Substitutions in an antibody Fv modelled against mouse interleukin-15

One glutamate on a helix of mouse interleukin-15 met a valine, a tyrosine and an arginine of the starting antibody Fv, combining packing, a hydrogen bond and a salt bridge at a single residue. All structures and outcomes described here were predicted by computation, and none was measured.

Target sequence: NWIDVRYDLEKIESLIQSIHIDTTLYTDSDFHPSCKVTAMNCFLLELQVILHEYSNMTLNETVRNVLYLANSTLSSNKNVAESGCKECEELEEKTFTEFLQSFIRIVQMFINTS

Starting design: VH: QVQLVQSGAEVKKPGSSVKVSCKASGYTFIFYYMHWVRQAPGQGLEWIGVIDPKDGDAAYNQKFKGRATITADKSTSTAYMELSSLRSEDTAVYYCAREGYNFYGGSGTLRVWGQGTLVTVSS VL: QIQLTQSPSSLSASVGDRVTITCSASSSVDDIYWYQQKPGKAPKAWIYKTSARVSGVPSRFSGSGSGTDYTLTISSLQPEDFATYYCQQDDDGPYTFGGGTKVEIK

Antibody residues are marked HC (heavy chain) or LC (light chain) and numbered sequentially along each chain; unmarked residues belong to the target. The glutamate was Glu89. The HC also covered helical surface around Leu45 and Asn71, while the LC lay along the loop from Ala81 to Gly84.

Variant 1. The first substitutions were asparagine in place of HC Tyr104, valine in place of LC Tyr48 and leucine in place of LC Ser55. HC Tyr104, in CDR-H3, had rested against Asn71, Leu74, Ser75 and Lys78; framework LC Tyr48 had hydrogen-bonded to the Glu82 backbone; and LC Ser55, in CDR-L2, had grazed Gly84 to Lys86. Predicted binding was about the same as for the start, which was retained. The asparagine kept only Lys78 and the valine lost the hydrogen bond, but the leucine lay closer against the loop, so gains may have offset losses.

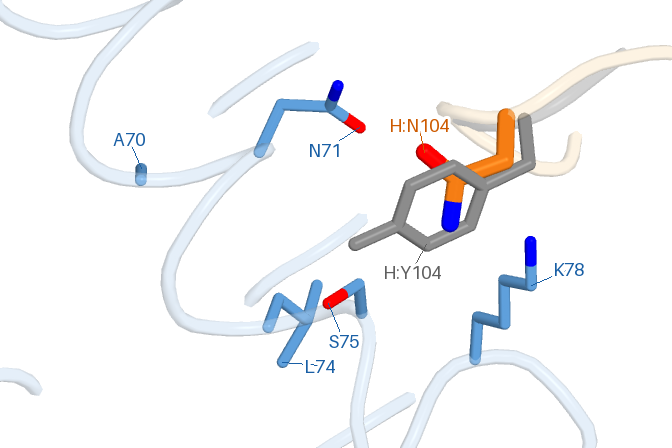
Asparagine in place of HC Tyr104 near Asn71, Leu74 and Lys78, with the old side chain gray, the new one orange and target residues blue. The close-ups each come from a single predicted structure, whose polar contacts are dashed; the text goes by what most predictions agree on, which may be fewer bonds.

Variant 2. Isoleucine was tried in place of HC Tyr32, a CDR-H1 residue that touched Leu45 and hydrogen-bonded to Glu89. The variant was predicted to bind more weakly. Isoleucine made no stable contact, probably because it is shorter and has no polar group to offer the carboxylate.

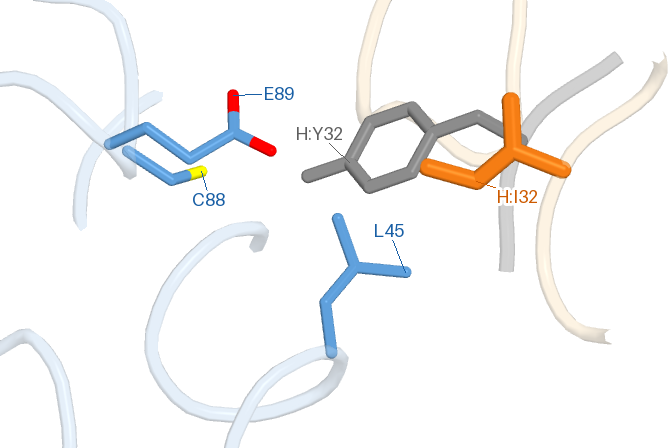
Isoleucine in place of HC Tyr32, with Leu45, Cys88 and Glu89.

Variant 3. Lysine stood in place of HC Arg98, which formed a salt bridge from CDR-H3 to Glu89. The predicted effect was negative. Lysine preserved the bridge, but HC Tyr32 lost its hydrogen bond to Glu89, suggesting that arginine's shape mattered as well as its charge.

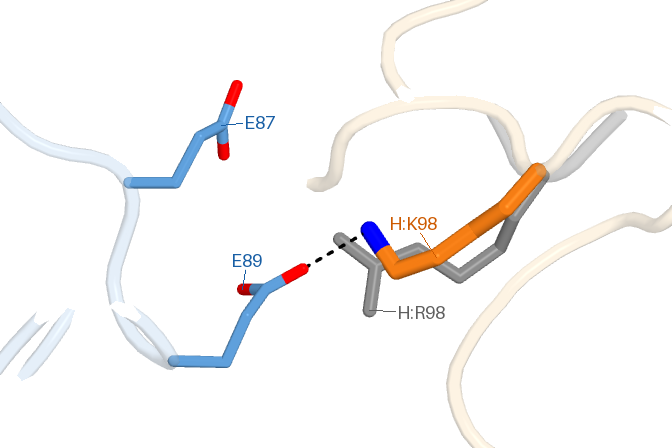
Lysine in place of HC Arg98, with Glu87 and Glu89.

Variant 4. Arginine was introduced in place of HC Gly100, a CDR-H3 residue with no persistent target contact. Predicted binding was greatly reduced. The arginine reached Leu45, while HC Tyr101 lost its contact there. The loop may have needed glycine's small size or flexibility.

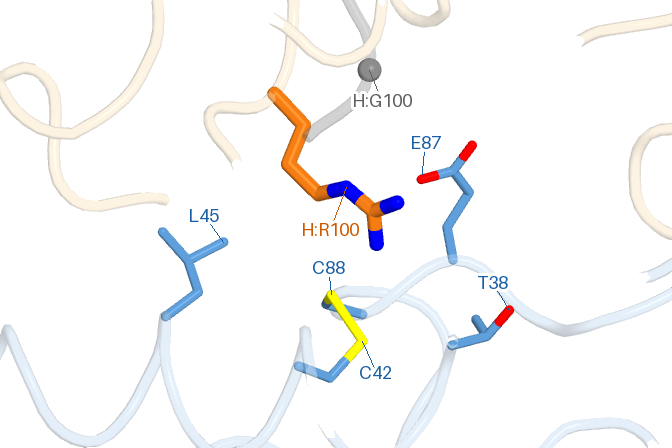
Arginine in place of HC Gly100, with Cys42, Leu45 and Glu87.

Variant 5. This variant had arginine in place of HC Phe31, isoleucine in place of HC Phe103 and phenylalanine in place of LC Lys49. HC Phe31, in CDR-H1, had covered Leu45, Gln48, Val49 and His52; HC Phe103, in CDR-H3, had met Leu44, Leu67 and Asn71; and LC Lys49 had touched Ala81. It was predicted to bind much more weakly. The complex could not be modelled reliably, so contacts offered no explanation.

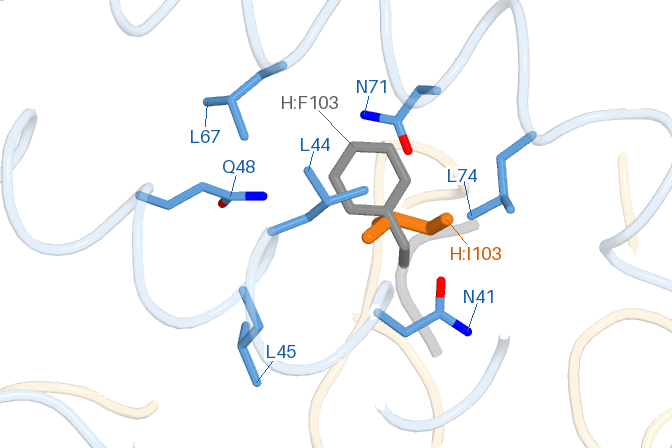
Isoleucine in place of HC Phe103, with Leu44, Leu67 and Asn71.

Variant 6. CDR-H3 received glycine in place of HC Glu99, tryptophan in place of HC Phe103 and lysine in place of HC Ser107. Of the old residues, only the phenylalanine had consistently touched the target. The predicted effect was strongly negative. No dependable binding geometry emerged, and no single substitution could be blamed.

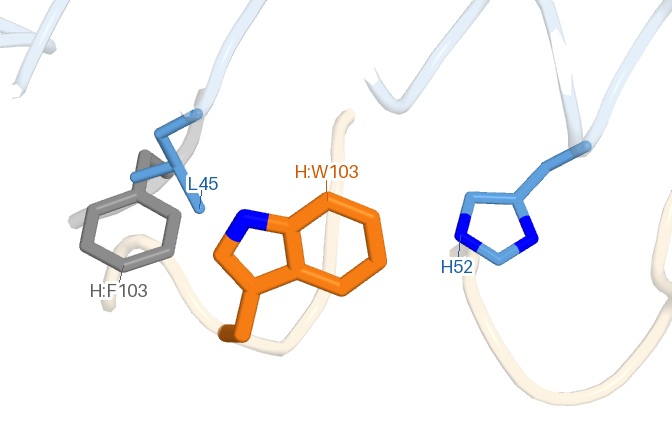
Tryptophan in place of HC Phe103, with Leu45 and His52 and the old binder superimposed on the new pose.

Variant 7. Arginine in place of HC Tyr32 was combined with asparagine in place of HC Tyr101 and leucine in place of LC Arg53. Both tyrosines had touched Leu45, the first also bonding to Glu89, and LC Arg53 had hydrogen-bonded through its backbone to Ser83 and Gly84. Predicted binding was improved, and all three substitutions were carried forward. HC Arg32 formed a salt bridge with Glu89, HC Asn101 reached Glu87 and Cys88 as well as Leu45, and LC Leu53 kept the backbone bonds. A positive charge and a small polar residue plausibly suited this acidic patch, although neither was tested alone.

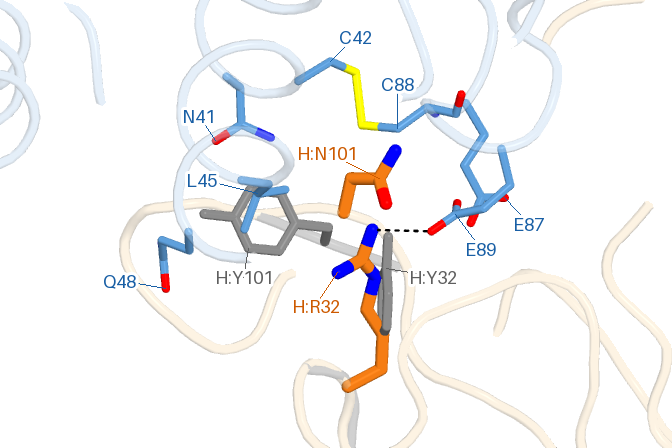
Asparagine in place of HC Tyr101 and arginine in place of HC Tyr32, with Leu45, Glu87 and Glu89.

Variant 8. The substitutions were tyrosine in place of HC Asn101, tryptophan in place of HC Phe103 and glycine in place of LC Ala52. The asparagine had touched Leu45, Glu87 and Cys88, the phenylalanine the surface around Leu44 and Leu67, and the alanine Ala81 and Ser83. Against the best design so far, predicted binding was sharply reduced. Tryptophan added a hydrogen bond to Asn71, but tyrosine lost Glu87 and Cys88, and glycine only skimmed the loop. Those losses, or tryptophan's bulk, may have outweighed the new bond.

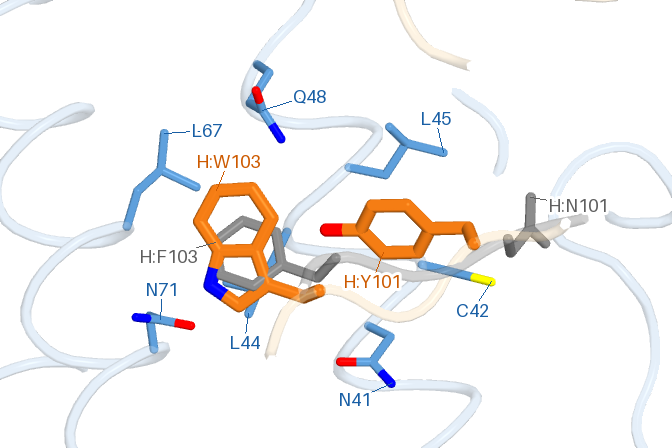
Tryptophan in place of HC Phe103 and tyrosine in place of HC Asn101, with Asn41, Leu45 and Asn71.

Variant 9. Phenylalanine was tested in place of HC Tyr104, which lay against Leu74 and Lys78 and hydrogen-bonded to the Leu74 backbone. Predicted binding was essentially unchanged, and the substitution was not kept. The ring contacted Asn71, Leu74 and Lys78 without that bond, suggesting that the hydroxyl was dispensable.

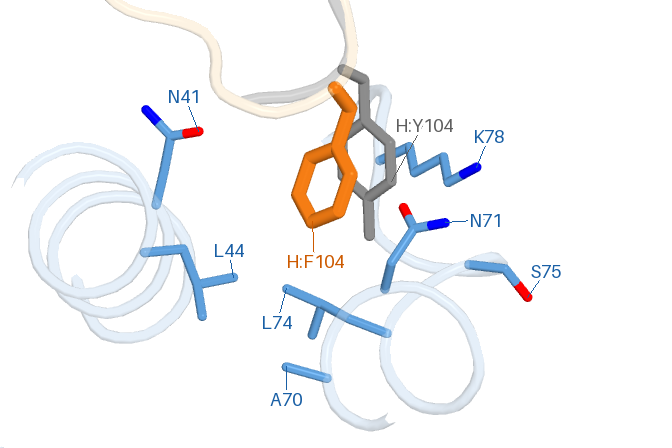
Phenylalanine in place of HC Tyr104, with Asn71, Leu74 and Lys78.

Variant 10. Leucine in place of HC Phe31 came with glutamate in place of HC Asn102 and phenylalanine in place of HC Tyr104. HC Phe31 had contacted Gln48, Val49 and His52, HC Asn102 had brushed Leu45, and HC Tyr104 had met Leu74 and Lys78. The predicted effect was negative. Leucine kept only Gln48, the new ring shifted to Leu67 and Asn71, and glutamate made little contact. Added negative charge near an acidic site may have been unfavorable.

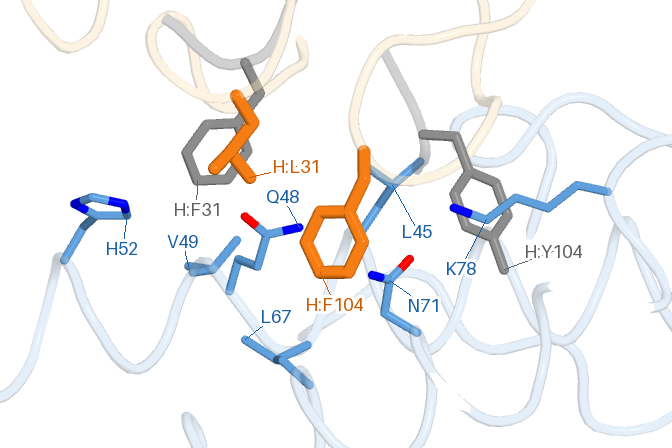
Phenylalanine in place of HC Tyr104 and leucine in place of HC Phe31, with Gln48, Leu67 and Asn71.

Variant 11. Leucine in place of HC Phe31 and phenylalanine in place of HC Tyr104 were repeated, now with asparagine in place of LC Asp92, a CDR-L3 residue without lasting target contact. This variant was predicted to bind slightly more tightly and became the best design so far. Leucine touched Gln48 and Val49, phenylalanine touched Asn71, Leu74 and Lys78, and HC Asn101 gained hydrogen bonds to Asn41 and Glu87. LC Asn92 stayed out of contact. The source of the small gain was unclear, but the comparison pointed to HC Glu102 as the likely liability in variant 10.

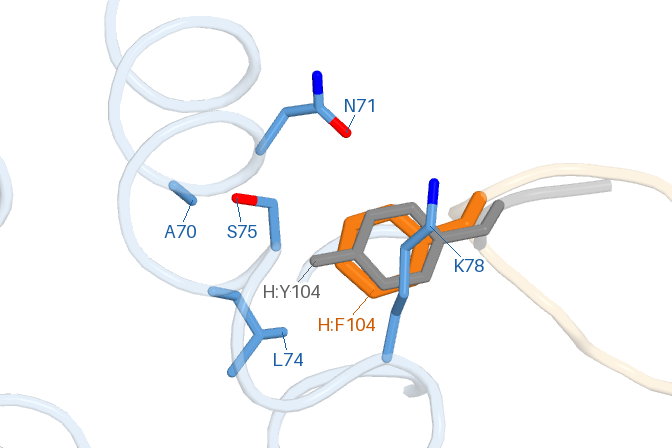
Phenylalanine in place of HC Tyr104, with Asn71, Leu74, Ser75 and Lys78.

Variant 12. Threonine was put in place of HC Ala58, a CDR-H2 residue away from the target. The predicted effect was about neutral, and alanine was retained. Threonine also lay outside the interface, which probably explained the indifference.

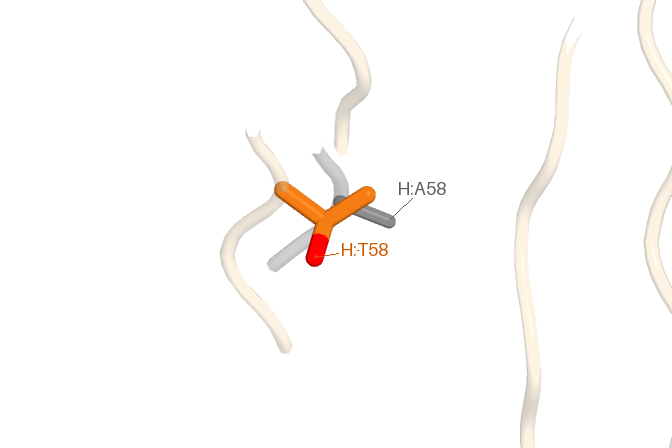
Threonine in place of HC Ala58, with no target residue near enough to draw.

Variant 13. This variant carried tyrosine in place of HC Asn101, glutamine in place of HC Asn102 and leucine in place of LC Tyr48. HC Asn101 had hydrogen-bonded to Asn41, Glu87 and Glu89, HC Asn102 had grazed Asn41 and Leu45, and LC Tyr48 had bonded to the Glu82 backbone. Predicted binding was reduced. The new tyrosine engaged Asn41 and Leu45 but neither glutamate, and the other two residues made no stable contact. Losing the bonds to the glutamates was one plausible cause.

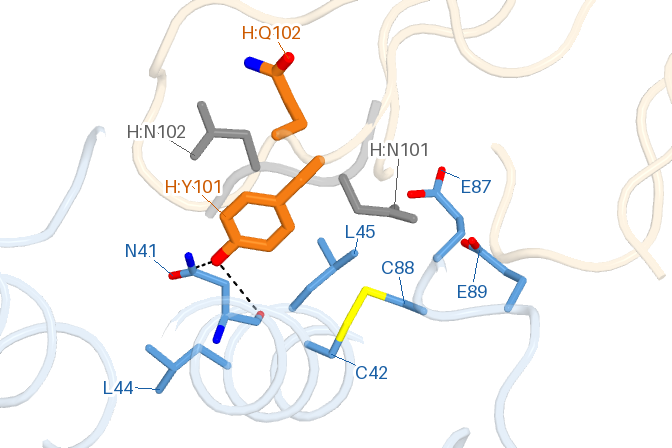
Tyrosine in place of HC Asn101 and glutamine in place of HC Asn102, with Asn41, Leu45, Glu87 and Glu89.

Variant 14. Lysine in place of HC Asn101 accompanied methionine in place of HC Phe103 and tyrosine in place of LC Ser55. The asparagine had linked Asn41 to the glutamates, the phenylalanine had spanned Leu44, Leu45, Gln48, Leu67 and Asn71, and the serine had skimmed the target loop. The combination was predicted to bind more weakly. Tyrosine settled against Gly84 to Lys86, but methionine covered less surface and lysine merely brushed Leu45. Positive charge apparently could not stand in for asparagine's hydrogen bonds.

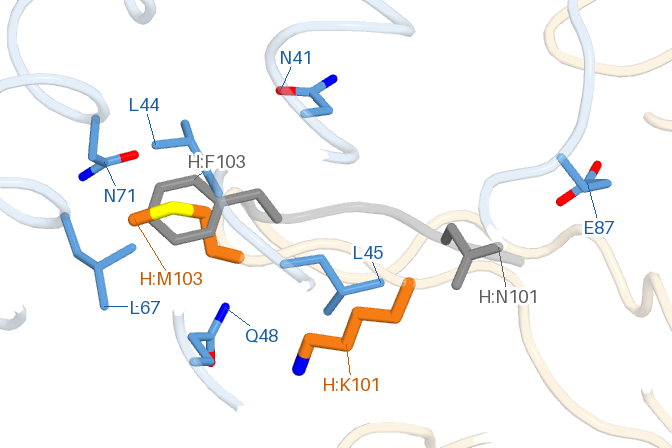
Methionine in place of HC Phe103 and lysine in place of HC Asn101, with Leu44, Leu45, Leu67 and Glu87.

Variant 15. Histidine was tried in place of HC Ile30, threonine in place of HC Leu31 and tyrosine in place of HC Phe104. Isoleucine had touched His52, leucine Gln48 and Val49, and phenylalanine the helix around Leu74. The predicted effect was large and negative, and the antibody could not be placed with confidence. Because tyrosine and phenylalanine had been interchangeable in variant 9, the more polar CDR-H1 was the likelier cause.

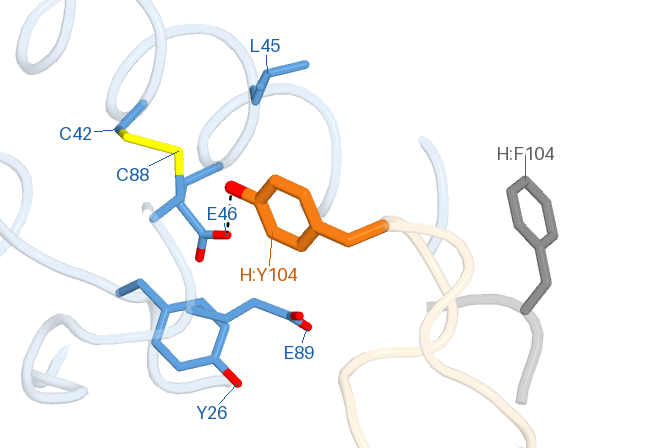
Tyrosine in place of HC Phe104, with Tyr26, Leu45 and Glu89 and the old binder superimposed on the new pose.

Variant 16. Glycine stood in place of HC Asn102, which only lightly touched Asn41 and Leu45. Predicted binding was reduced. Glycine made no lasting contact, and neighboring HC Asn101 lost its hold on Asn41 and Leu45. HC Asn102 may therefore have helped shape the loop, consistent with the glutamate and glutamine variants.

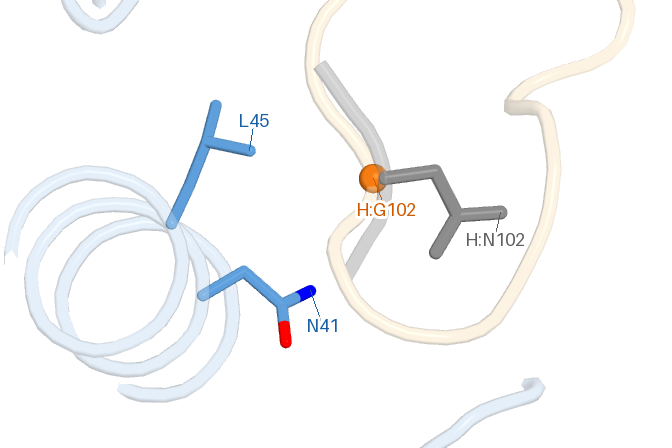
Glycine in place of HC Asn102, with Asn41 and Leu45.

Variant 17. Threonine was introduced in place of LC Tyr48, the hydrogen-bond partner of the Glu82 backbone. Predicted binding hardly moved, and tyrosine stayed. Threonine did not engage the target, implying that the bond contributed little.

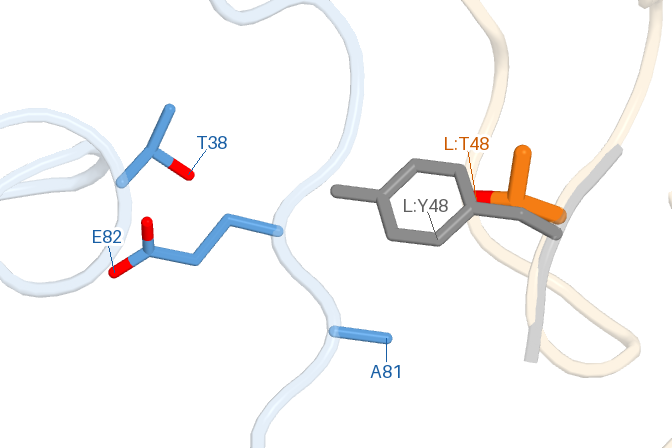
Threonine in place of LC Tyr48, with Thr38, Ala81 and Glu82.

Variant 18. Tyrosine was tested in place of HC Gly106, a CDR-H3 residue without stable target contact. The variant was predicted to bind more tightly and was kept. Tyrosine made no stable contact either, so the interface did not explain the gain; an effect on loop conformation was one possibility.

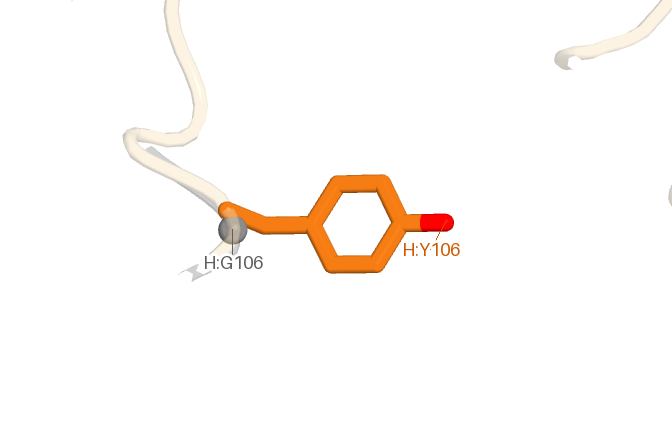
Tyrosine in place of HC Gly106, with no target residue near enough to draw.

Variant 18 was the best design overall. It had a confidently modelled interface and was predicted to bind much more tightly than the start, from which it differed by HC Leu31, HC Arg32, HC Asn101, HC Phe104, HC Tyr106, LC Leu53 and LC Asn92.

Final design: VH: QVQLVQSGAEVKKPGSSVKVSCKASGYTFILRYMHWVRQAPGQGLEWIGVIDPKDGDAAYNQKFKGRATITADKSTSTAYMELSSLRSEDTAVYYCAREGNNFFGYSGTLRVWGQGTLVTVSS VL: QIQLTQSPSSLSASVGDRVTITCSASSSVDDIYWYQQKPGKAPKAWIYKTSALVSGVPSRFSGSGSGTDYTLTISSLQPEDFATYYCQQDDNGPYTFGGGTKVEIK

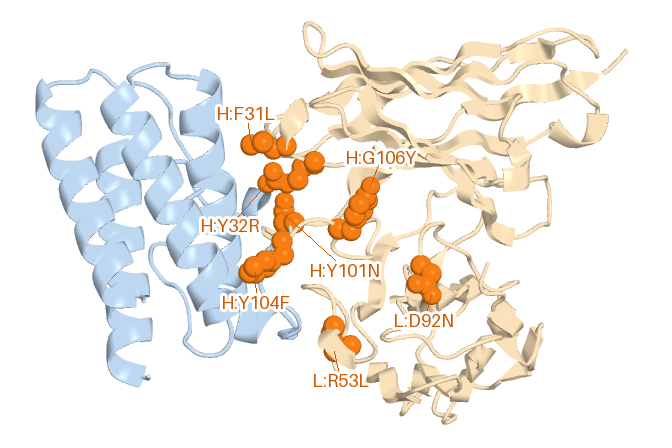
The whole final complex, with the target pale blue, the binder pale orange and side chains that differ from the start as orange spheres.

At the target's acidic patch, the predictions favored arginines and a compact hydrogen-bonding residue: HC Arg32 and HC Arg98 against Glu89, HC Arg111 (never varied) against Glu87, and HC Asn101 bonded to both. On the helices they favored hydrophobic side chains, with HC Ile30 and HC Leu31 near Val49 and His52, HC Phe103 against Leu44 and Leu67, and either phenylalanine or tyrosine at HC position 104. HC Gly100, HC Asn102 and HC Tyr106 were preferred despite little direct contact. The LC held the target loop partly through its backbone at LC position 53 and tolerated losing LC Tyr48.

As single substitutions, the predictions disfavored isoleucine at HC position 32, lysine at HC 98, arginine at HC 100 and glycine at HC 102. Less certainly, since these came only in combinations, they argued against polar residues at HC positions 30 and 31, long side chains at HC 101, glutamate or glutamine at HC 102, and every tested replacement of HC Phe103.